# Designing a minibinder for the DNA-binding domain of a bacterial methyltransferase

The target was a bacterial protein containing a methylated-DNA-[protein]-cysteine S-methyltransferase DNA-binding domain.

Target sequence: MRFRRAVWALVRGIPAGRVVTYGQIAALLGHERAARAVGQAMKRCPSGVPWHRVVNARGGISRRANVGNMLTQRILLQQEGVRVRGGIAALSRHRWDGPRGSRLPRRTPRCASD

Starting 70-residue minibinder: QPFPAQWNREEVKTIVRGLIEYARRVLGAGAPPEEREEIRELARALLRNRELLSSRDFRRLRALLRRVSQ

Predicted complex (target, then binder):
């Protein structure tokens, strides 16, 4: 599937210590309304893809899967120096702006949809 | 099933280190049942991947499970 492979390739490029939202990934791939589809692609990601660097619009770590997956993501982010408080990664500090030469919309309205 | 579908050896090493640090901190503070269950679930998932674990990490995870069950 081209979409899933594109998602995984983009996520592989996220540097350690940085995070990206599902909506940002969708926008970077030209599918700005596809945040849910990005989430589905991430459930099937191969070993070695830094899935833990993908967070929701508020910087929240995943609640899908079982409780152990939330702890795993928190551990991996903290090991990379990402500040996580109350299950929220600090986007203002850790957001990745995308690959070199691409321009990501930096700020969306605060009330943008989830 | 834990996300991602499978781990590699380097991922497992990082997760074990972080889990032991996390558990030491929260168990010393009297972790509530939800946090204890999180620790148990992750420790069991790591132990199911024992071929990716060093002997030391295997023993540490088993000891952790015993402690969390008390």
């Amino acid at each position: 599937m081209r979409f899933r492979r594109a998602v995984w390739a983009l996520v592989r490029g996220i540097p350690a210590g940085r995070v990206v939202t599902y909506g940002q990934i969708a926008a970077l791939l030209g599918h700005e309304r596809a945040a849910r589809a990005v989430g589905q692609a991430m459930k099937r990601c191969p070993s070695g893809v830094p899935w833990h660097r993908v967070v929701n619009a508020r910087g929240g770590i995943s609640r899908r899967a079982n409780v152990g997956n939330m702890l795993t993501q928190r551990i991996l982010l903290q090991q990379e120096g990402v500040r996580v408080r109350g299950g929220i990664a600090a986007l203002s500090r850790h957001r990745w702006d995308g690959p070199r030469g691409s321009r990501l919309p930096r700020r969306t309205p605060r009330c943008a949809s989830d | 099933q834990p996300f991602p579908a499978q781990w590699n050896r380097e991922e497992v090493k990082t997760i074990v280190r972080g889990l032991i640090e996390y558990a030491r901190r929260v168990l010393g503070a009297g972790a509530p049942p939800e946090e204890r269950e999180e620790i148990r679930e992750l420790a069991r998932a790591l132990l199911r991947n024992r071929e990716l674990l060093s002997s030391r990490d295997f023993r540490r995870l088993r000891a952790l499970l015993r402690r969390v069950s008390q």

The site comprised two stretches of the target: M42 to R53, where a loop lay between helices, and the mostly helical N66 to E80. Initially, binder helix 1 set I15 against target T72 and Y22 against target L71, while its E11 hydrogen-bonded to the target's G48 backbone. From binder helix 2, E38 and L42 rested on target V67 and L71 respectively, and E41 hydrogen-bonded to the target's G68 backbone.

Each candidate was made from, and compared with, the best design so far, called the parent sequence. All structures and effects here are computed predictions, untested by experiment.

## 1. P2F

Binder P2, in the N-terminal loop, only grazed target N69. The sequence containing P2F was predicted to bind about as tightly as its parent. F2 packed against target K43 and N69, but the added contact brought no evident benefit, and the substitution was not kept.

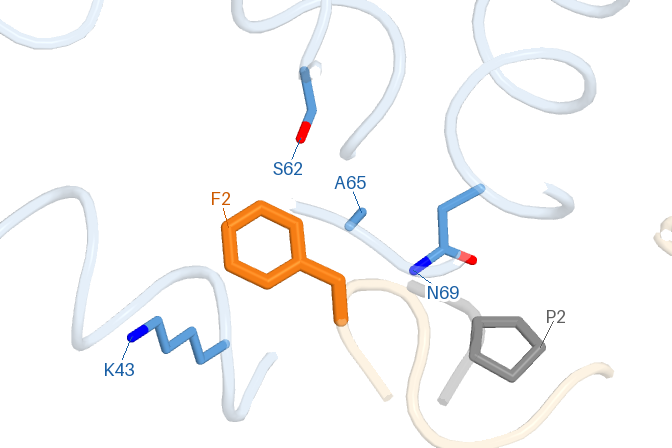
P2F beside target K43, S62, A65 and N69, with the old side chain gray, the new one orange and target residues blue. Dashes in these pictures mark polar contacts in a single prediction; the text counts only contacts that most of the models share.

## 2. F3P

Next came F3P, at a binder loop residue that brushed target N69. It made little difference to predicted binding. P3 had no stable target contact, suggesting that the phenyl ring had contributed little in this design. The parent sequence stood.

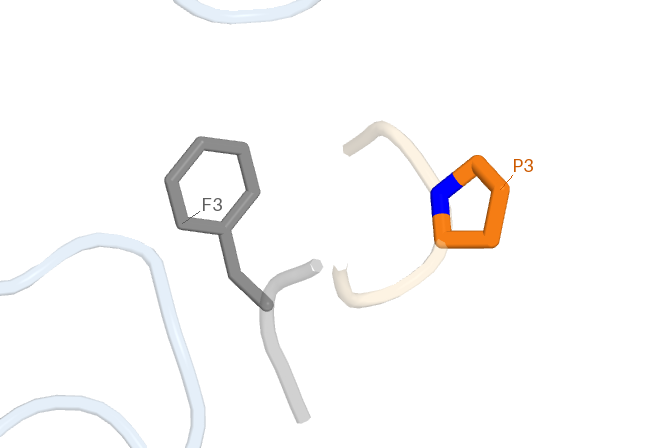
F3P, with no target residue near enough to be drawn.

## 3. T14R

Binder T14, on helix 1, lightly touched target L76 and Q79. The T14R variant was expected to bind more tightly than its parent.

R14 lay against target L76, hydrogen-bonded to Q79 (one bond involving backbone) and formed a salt bridge with E80. Arginine's long stem and charged tip probably reached partners that were too distant for threonine. This candidate became the parent sequence.

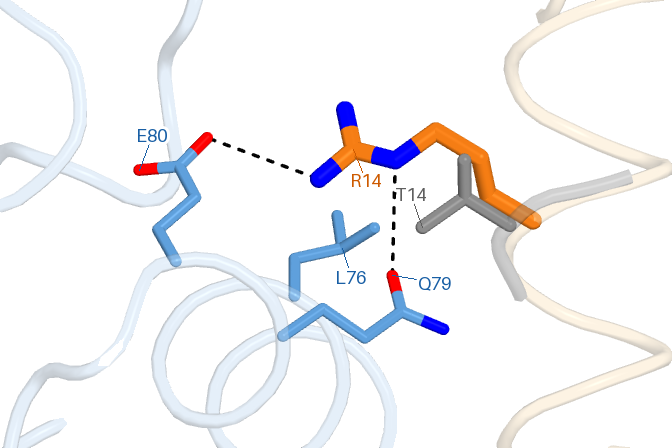
T14R with target L76, Q79 and E80.

## 4. Q6N

Binder loop residue Q6 made marginal contact with target S47. Q6N was evaluated for its effect on binding, and the prediction was neutral. N6 touched that serine just as faintly, so shortening the amide side chain apparently changed little. It was not carried forward.

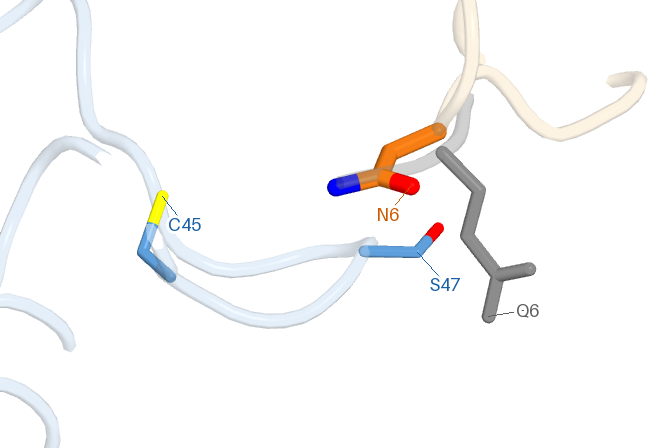
Q6N with target C45 and S47.

## 5. A45Y

Binder A45, on helix 2, had no persistent target contact. In the model, A45Y left the binder about as potent as its parent.

Y45 found no steady partner either. Elsewhere, binder E38 gained packing on target V67 and a salt bridge with target R74, seemingly too little to matter. The parent sequence was retained.

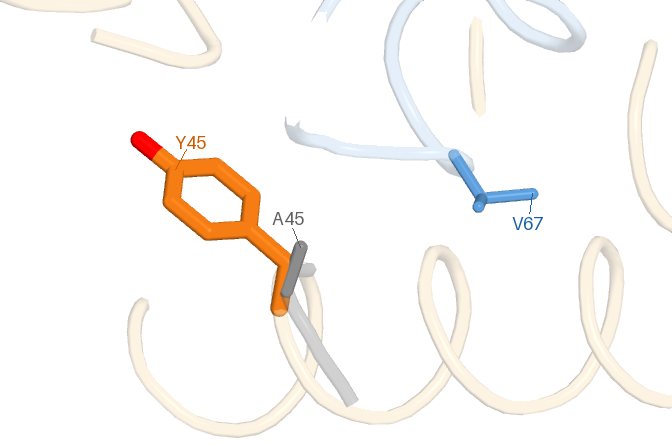
A45Y with target V67.

## 6. A45M

A45M replaced the same unengaged binder alanine. When binding was computed, this substitution helped.

M45 packed against target G68, as did binder E41, and binder E38 gained the same contacts as with tyrosine. The packing at target G68 was therefore the likelier cause: glycine leaves backbone exposed, and flexible methionine may settle there more readily than a rigid ring. A45M joined T14R in the parent sequence.

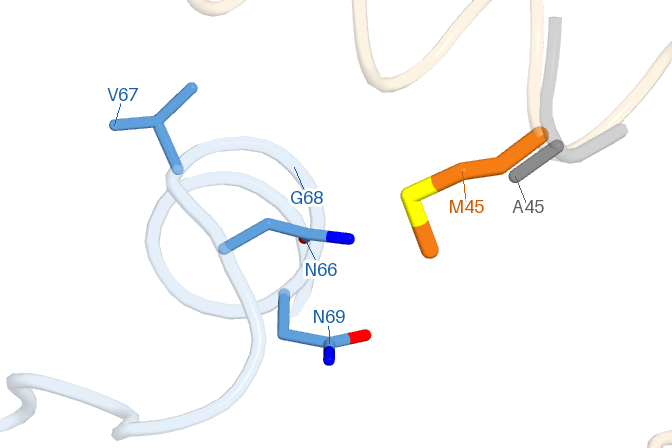
A45M with target N66, V67, G68 and N69.

## 7. A5E

Binder loop residue A5 skimmed target K43 and C45. The sequence containing A5E was predicted to bind more loosely.

E5 kept only a faint contact with target C45 and formed no salt bridge with K43, while binder E11 lost its packing on target S47. A larger, charged side chain may have unsettled the loop without gaining a partner. The substitution was dropped.

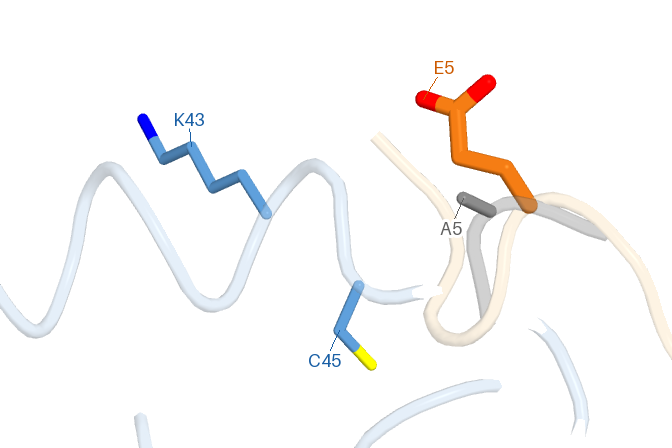
A5E with target K43 and C45.

## 8. P4M+L27F+E41A

In the binder, loop residue P4 rested on target W51, and helix 1 residue L27 had no stable target contact. Binder E41 packed against target N66, V67 and G68 and hydrogen-bonded to N66. Taken together, P4M+L27F+E41A helped predicted binding.

M4 only grazed target K43, F27 remained unengaged, and A41 kept just the contact with target V67. Binder A5 took over packing on target W51, while binder F3 and E11 lost packing on target M42 and S47 respectively. These contacts did not explain the gain, and no substitution could be credited alone. All three entered the parent sequence.

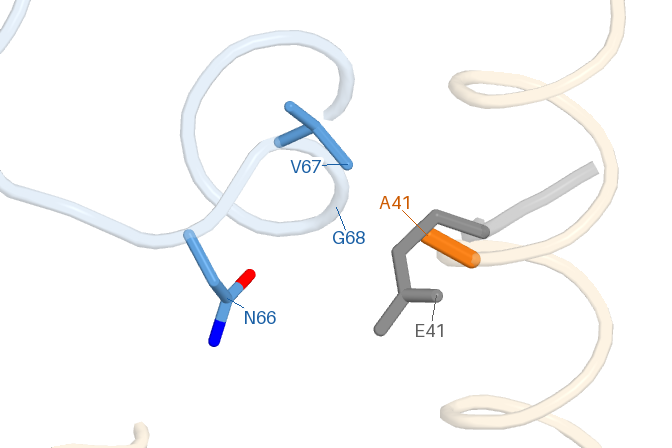
E41A with target N66, V67 and G68.

## 9. P2F+A5E+G18A

Binder P2 now brushed target K43, binder A5 lay on target W51, and binder G18, in helix 1, grazed target I75 and Q79. The P2F+A5E+G18A variant was expected to bind more weakly than its parent.

F2 packed against target W51 and N69, and A18 against target I75. However, E5 left target W51, and binder R14 lost its backbone hydrogen bond with target Q79. A5E, harmful alone earlier, was a plausible cause, although the others could have contributed. None was kept.

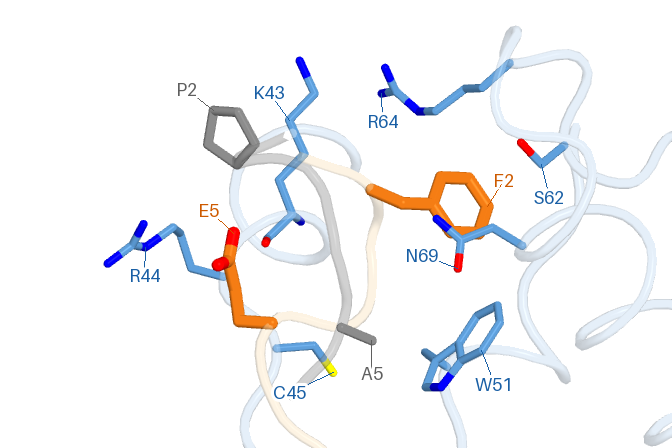
P2F+A5E with target residues including K43, R44, W51 and N69.

## 10. P2F

P2F was evaluated alone on the current parent sequence, where binder P2 lightly touched target K43, and the prediction was neutral. F2 now rested on target A65, and binder Q6 gained a backbone-to-backbone hydrogen bond with target S47. The ring's changing partners across candidates suggested that it had no well-defined pocket. Proline stayed.

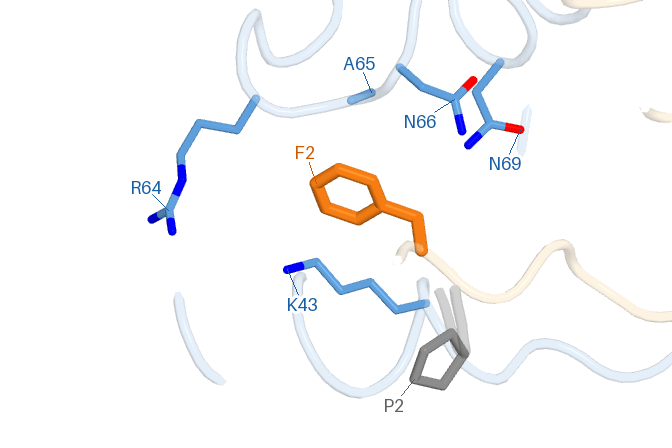
P2F with target K43, R64, A65, N66 and N69.

## 11. R14H

Binder R14 engaged target L76, Q79 and E80, while lying near the like-charged target R53. In the model, R14H rendered the binder less potent than its parent.

H14 retained only the backbone hydrogen bond with target Q79. Histidine is shorter and mostly uncharged, and losing the salt bridge, packing and other hydrogen bond probably outweighed any relief from repulsion. Arginine stayed.

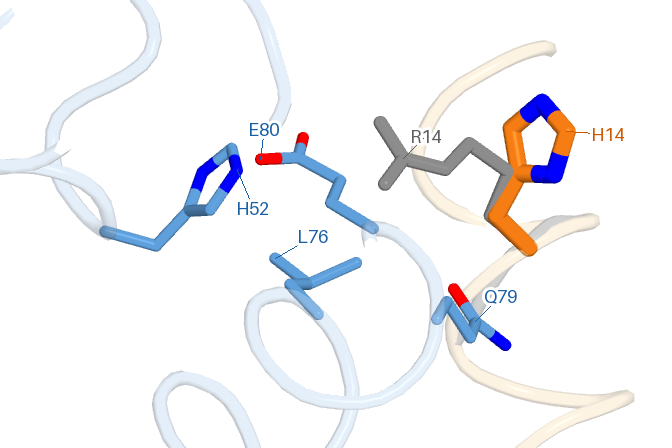
R14H with target H52, L76, Q79 and E80.

## 12. M45E

Binder M45 sat against target G68. Binding was computed for M45E, which hurt it.

E45 barely reached target N66, although binder L42 picked up contact with target G68. A carboxylate is costly to remove from water and probably suited this surface less well than nonpolar methionine. The parent sequence was unchanged.

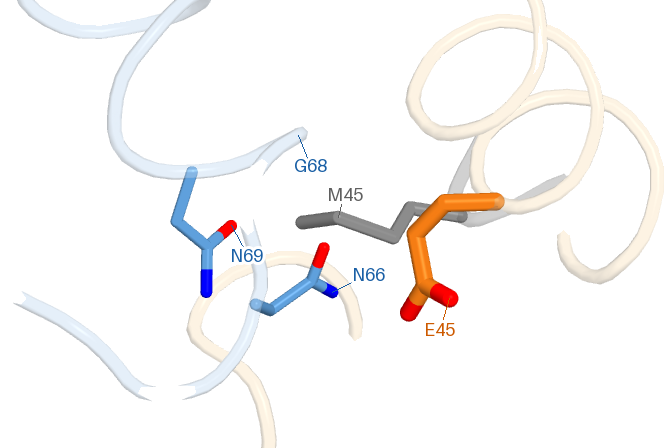
M45E with target N66, G68 and N69.

## 13. P2F+F3P+A5E

In the binder loop, P2 grazed target K43, F3 packed against that lysine, and A5 rested on target W51. The sequence containing P2F+F3P+A5E was predicted to bind more loosely.

F2 packed against target M42 and W51 and made a backbone hydrogen bond with N69. P3, however, only skimmed target K43, and E5 had no lasting contact. The gains apparently failed to offset the losses, though individual effects could not be separated. The candidate was set aside.

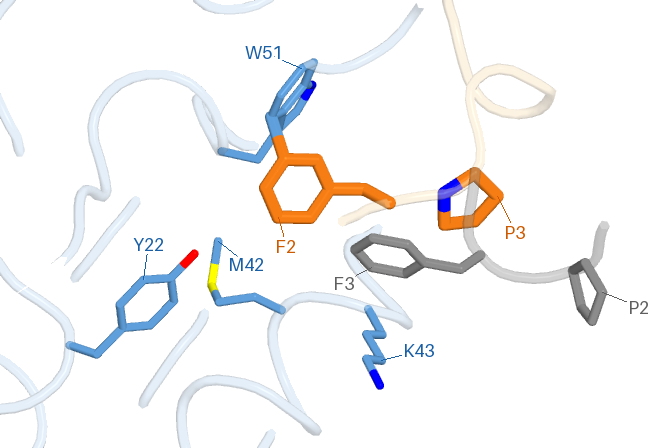
P2F+F3P with the target's Y22, M42, K43 and W51.

## 14. N8S

Next came N8S, at a binder loop residue in faint contact with target S47 and G48. It hurt predicted binding.

S8 still brushed target S47, but binder F3 lost its packing on target K43, and binder E11 lost its hydrogen bond to the target's G48 backbone. Asparagine may have helped indirectly by shaping the loop, and it was retained.

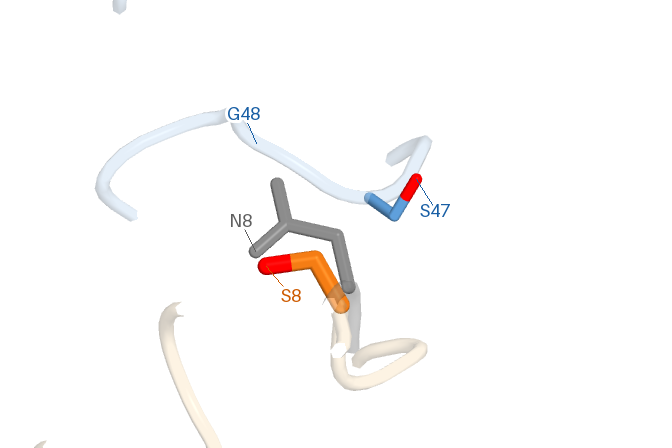
N8S with target S47 and G48.

## 15. M45P

M45P replaced the binder methionine lying against target G68. This variant was expected to bind more weakly than its parent. P45 made no stable target contact. Besides losing that packing, proline lacks a backbone NH and may have distorted helix 2. Methionine stayed.

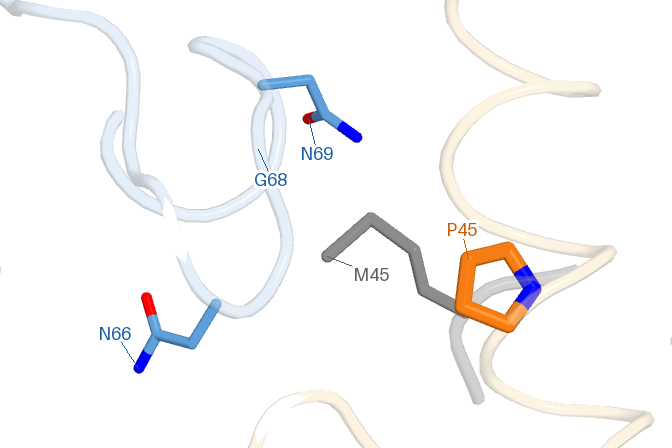
M45P with target N66, G68 and N69.

## 16. A5E+W7P+G18A

Binder A5 packed against target W51, binder loop residue W7 grazed target S47, W51 and T72, and binder G18 brushed target I75 and Q79. A5E+W7P+G18A was evaluated, and the binding prediction was unfavorable.

E5 only skimmed target K43 and R44, and P7 had no steady partner. Binder A18 and Y22 gained packing on target I75, but binder F3 and Q6 lost packing contacts, and binder R14 lost its backbone hydrogen bond with target Q79. A disturbed loop was a plausible explanation, though no single cause was isolated. The parent sequence stood.

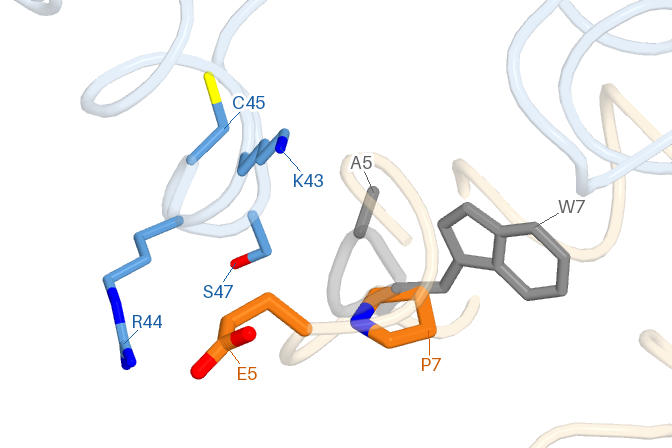
A5E+W7P with target K43, R44, C45 and S47.

## 17. Q6H

Binder Q6 now packed against target P46 and S47 and shared a backbone-to-backbone hydrogen bond with target C45. In the model, Q6H rendered the binder less potent.

H6 only brushed target C45 and S47, perhaps because its ring kept the two loops from fitting together. Q6N had been tolerated, but in an earlier parent where this position was scarcely engaged. Glutamine stayed.

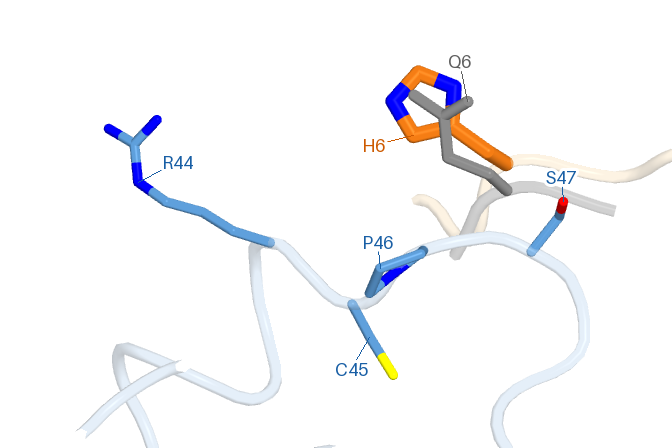
Q6H with target R44, C45, P46 and S47.

## 18. A41R

Binder A41, on helix 2, rested against target V67. Binding was computed for A41R, which hurt it severely.

R41 held no stable target contact, and the distant binder residues F3 and A5 lost their packing on target K43 and W51. Since glutamate and alanine had both been accommodated, arginine's greater length or positive charge may have shifted the whole binder. It was not kept.

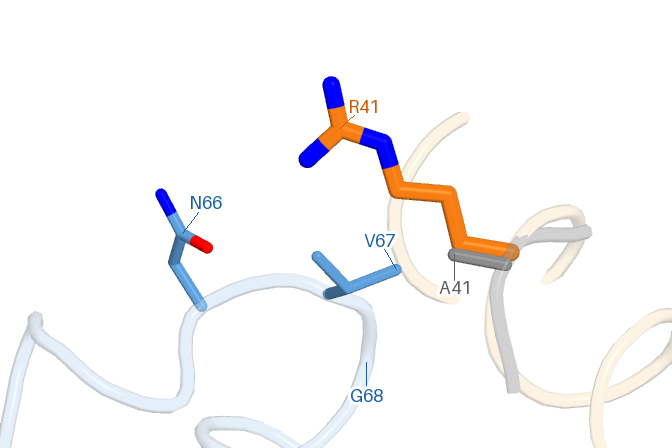
A41R with target N66, V67 and G68.

## The best design and what the target favored

Candidate 8, carrying P4M+T14R+L27F+E41A+A45M, was best overall. It was predicted to bind far better than the starting design, and its interface was modelled with confidence.

Final sequence: QPFMAQWNREEVKRIVRGLIEYARRVFGAGAPPEEREEIRALARMLLRNRELLSSRDFRRLRALLRRVSQ

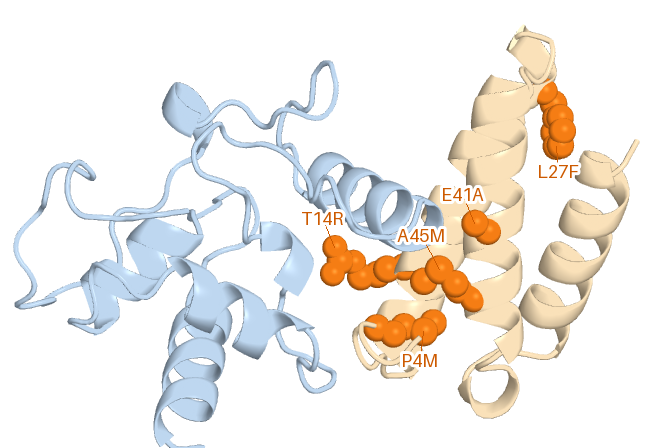
The final complex, with the target pale blue, the binder pale orange and side chains that differ from the start as orange spheres.

On binder helix 1, the predictions favored a long, positive side chain at position 14, where arginine reached target L76, Q79 and E80. On helix 2, they favored flexible, nonpolar methionine at 45 against target G68, and accommodated alanine at 41 against target V67. Binder I15, Y22, E38 and L42 covered target V67, L71, T72 and L76, with the tyrosine and glutamate also bonding to target R74. These four were never varied, nor was binder E11, which held the target's G48 backbone.

In the binder loop, the predictions favored small alanine at 5 against target W51, glutamine at 6 along target C45 to S47, and asparagine at 8. They argued against binder E5, H6, S8, H14, E45, P45 and especially R41. Phenylalanine at binder position 2 added contacts without improving predicted binding, so more contact alone was not enough for this target.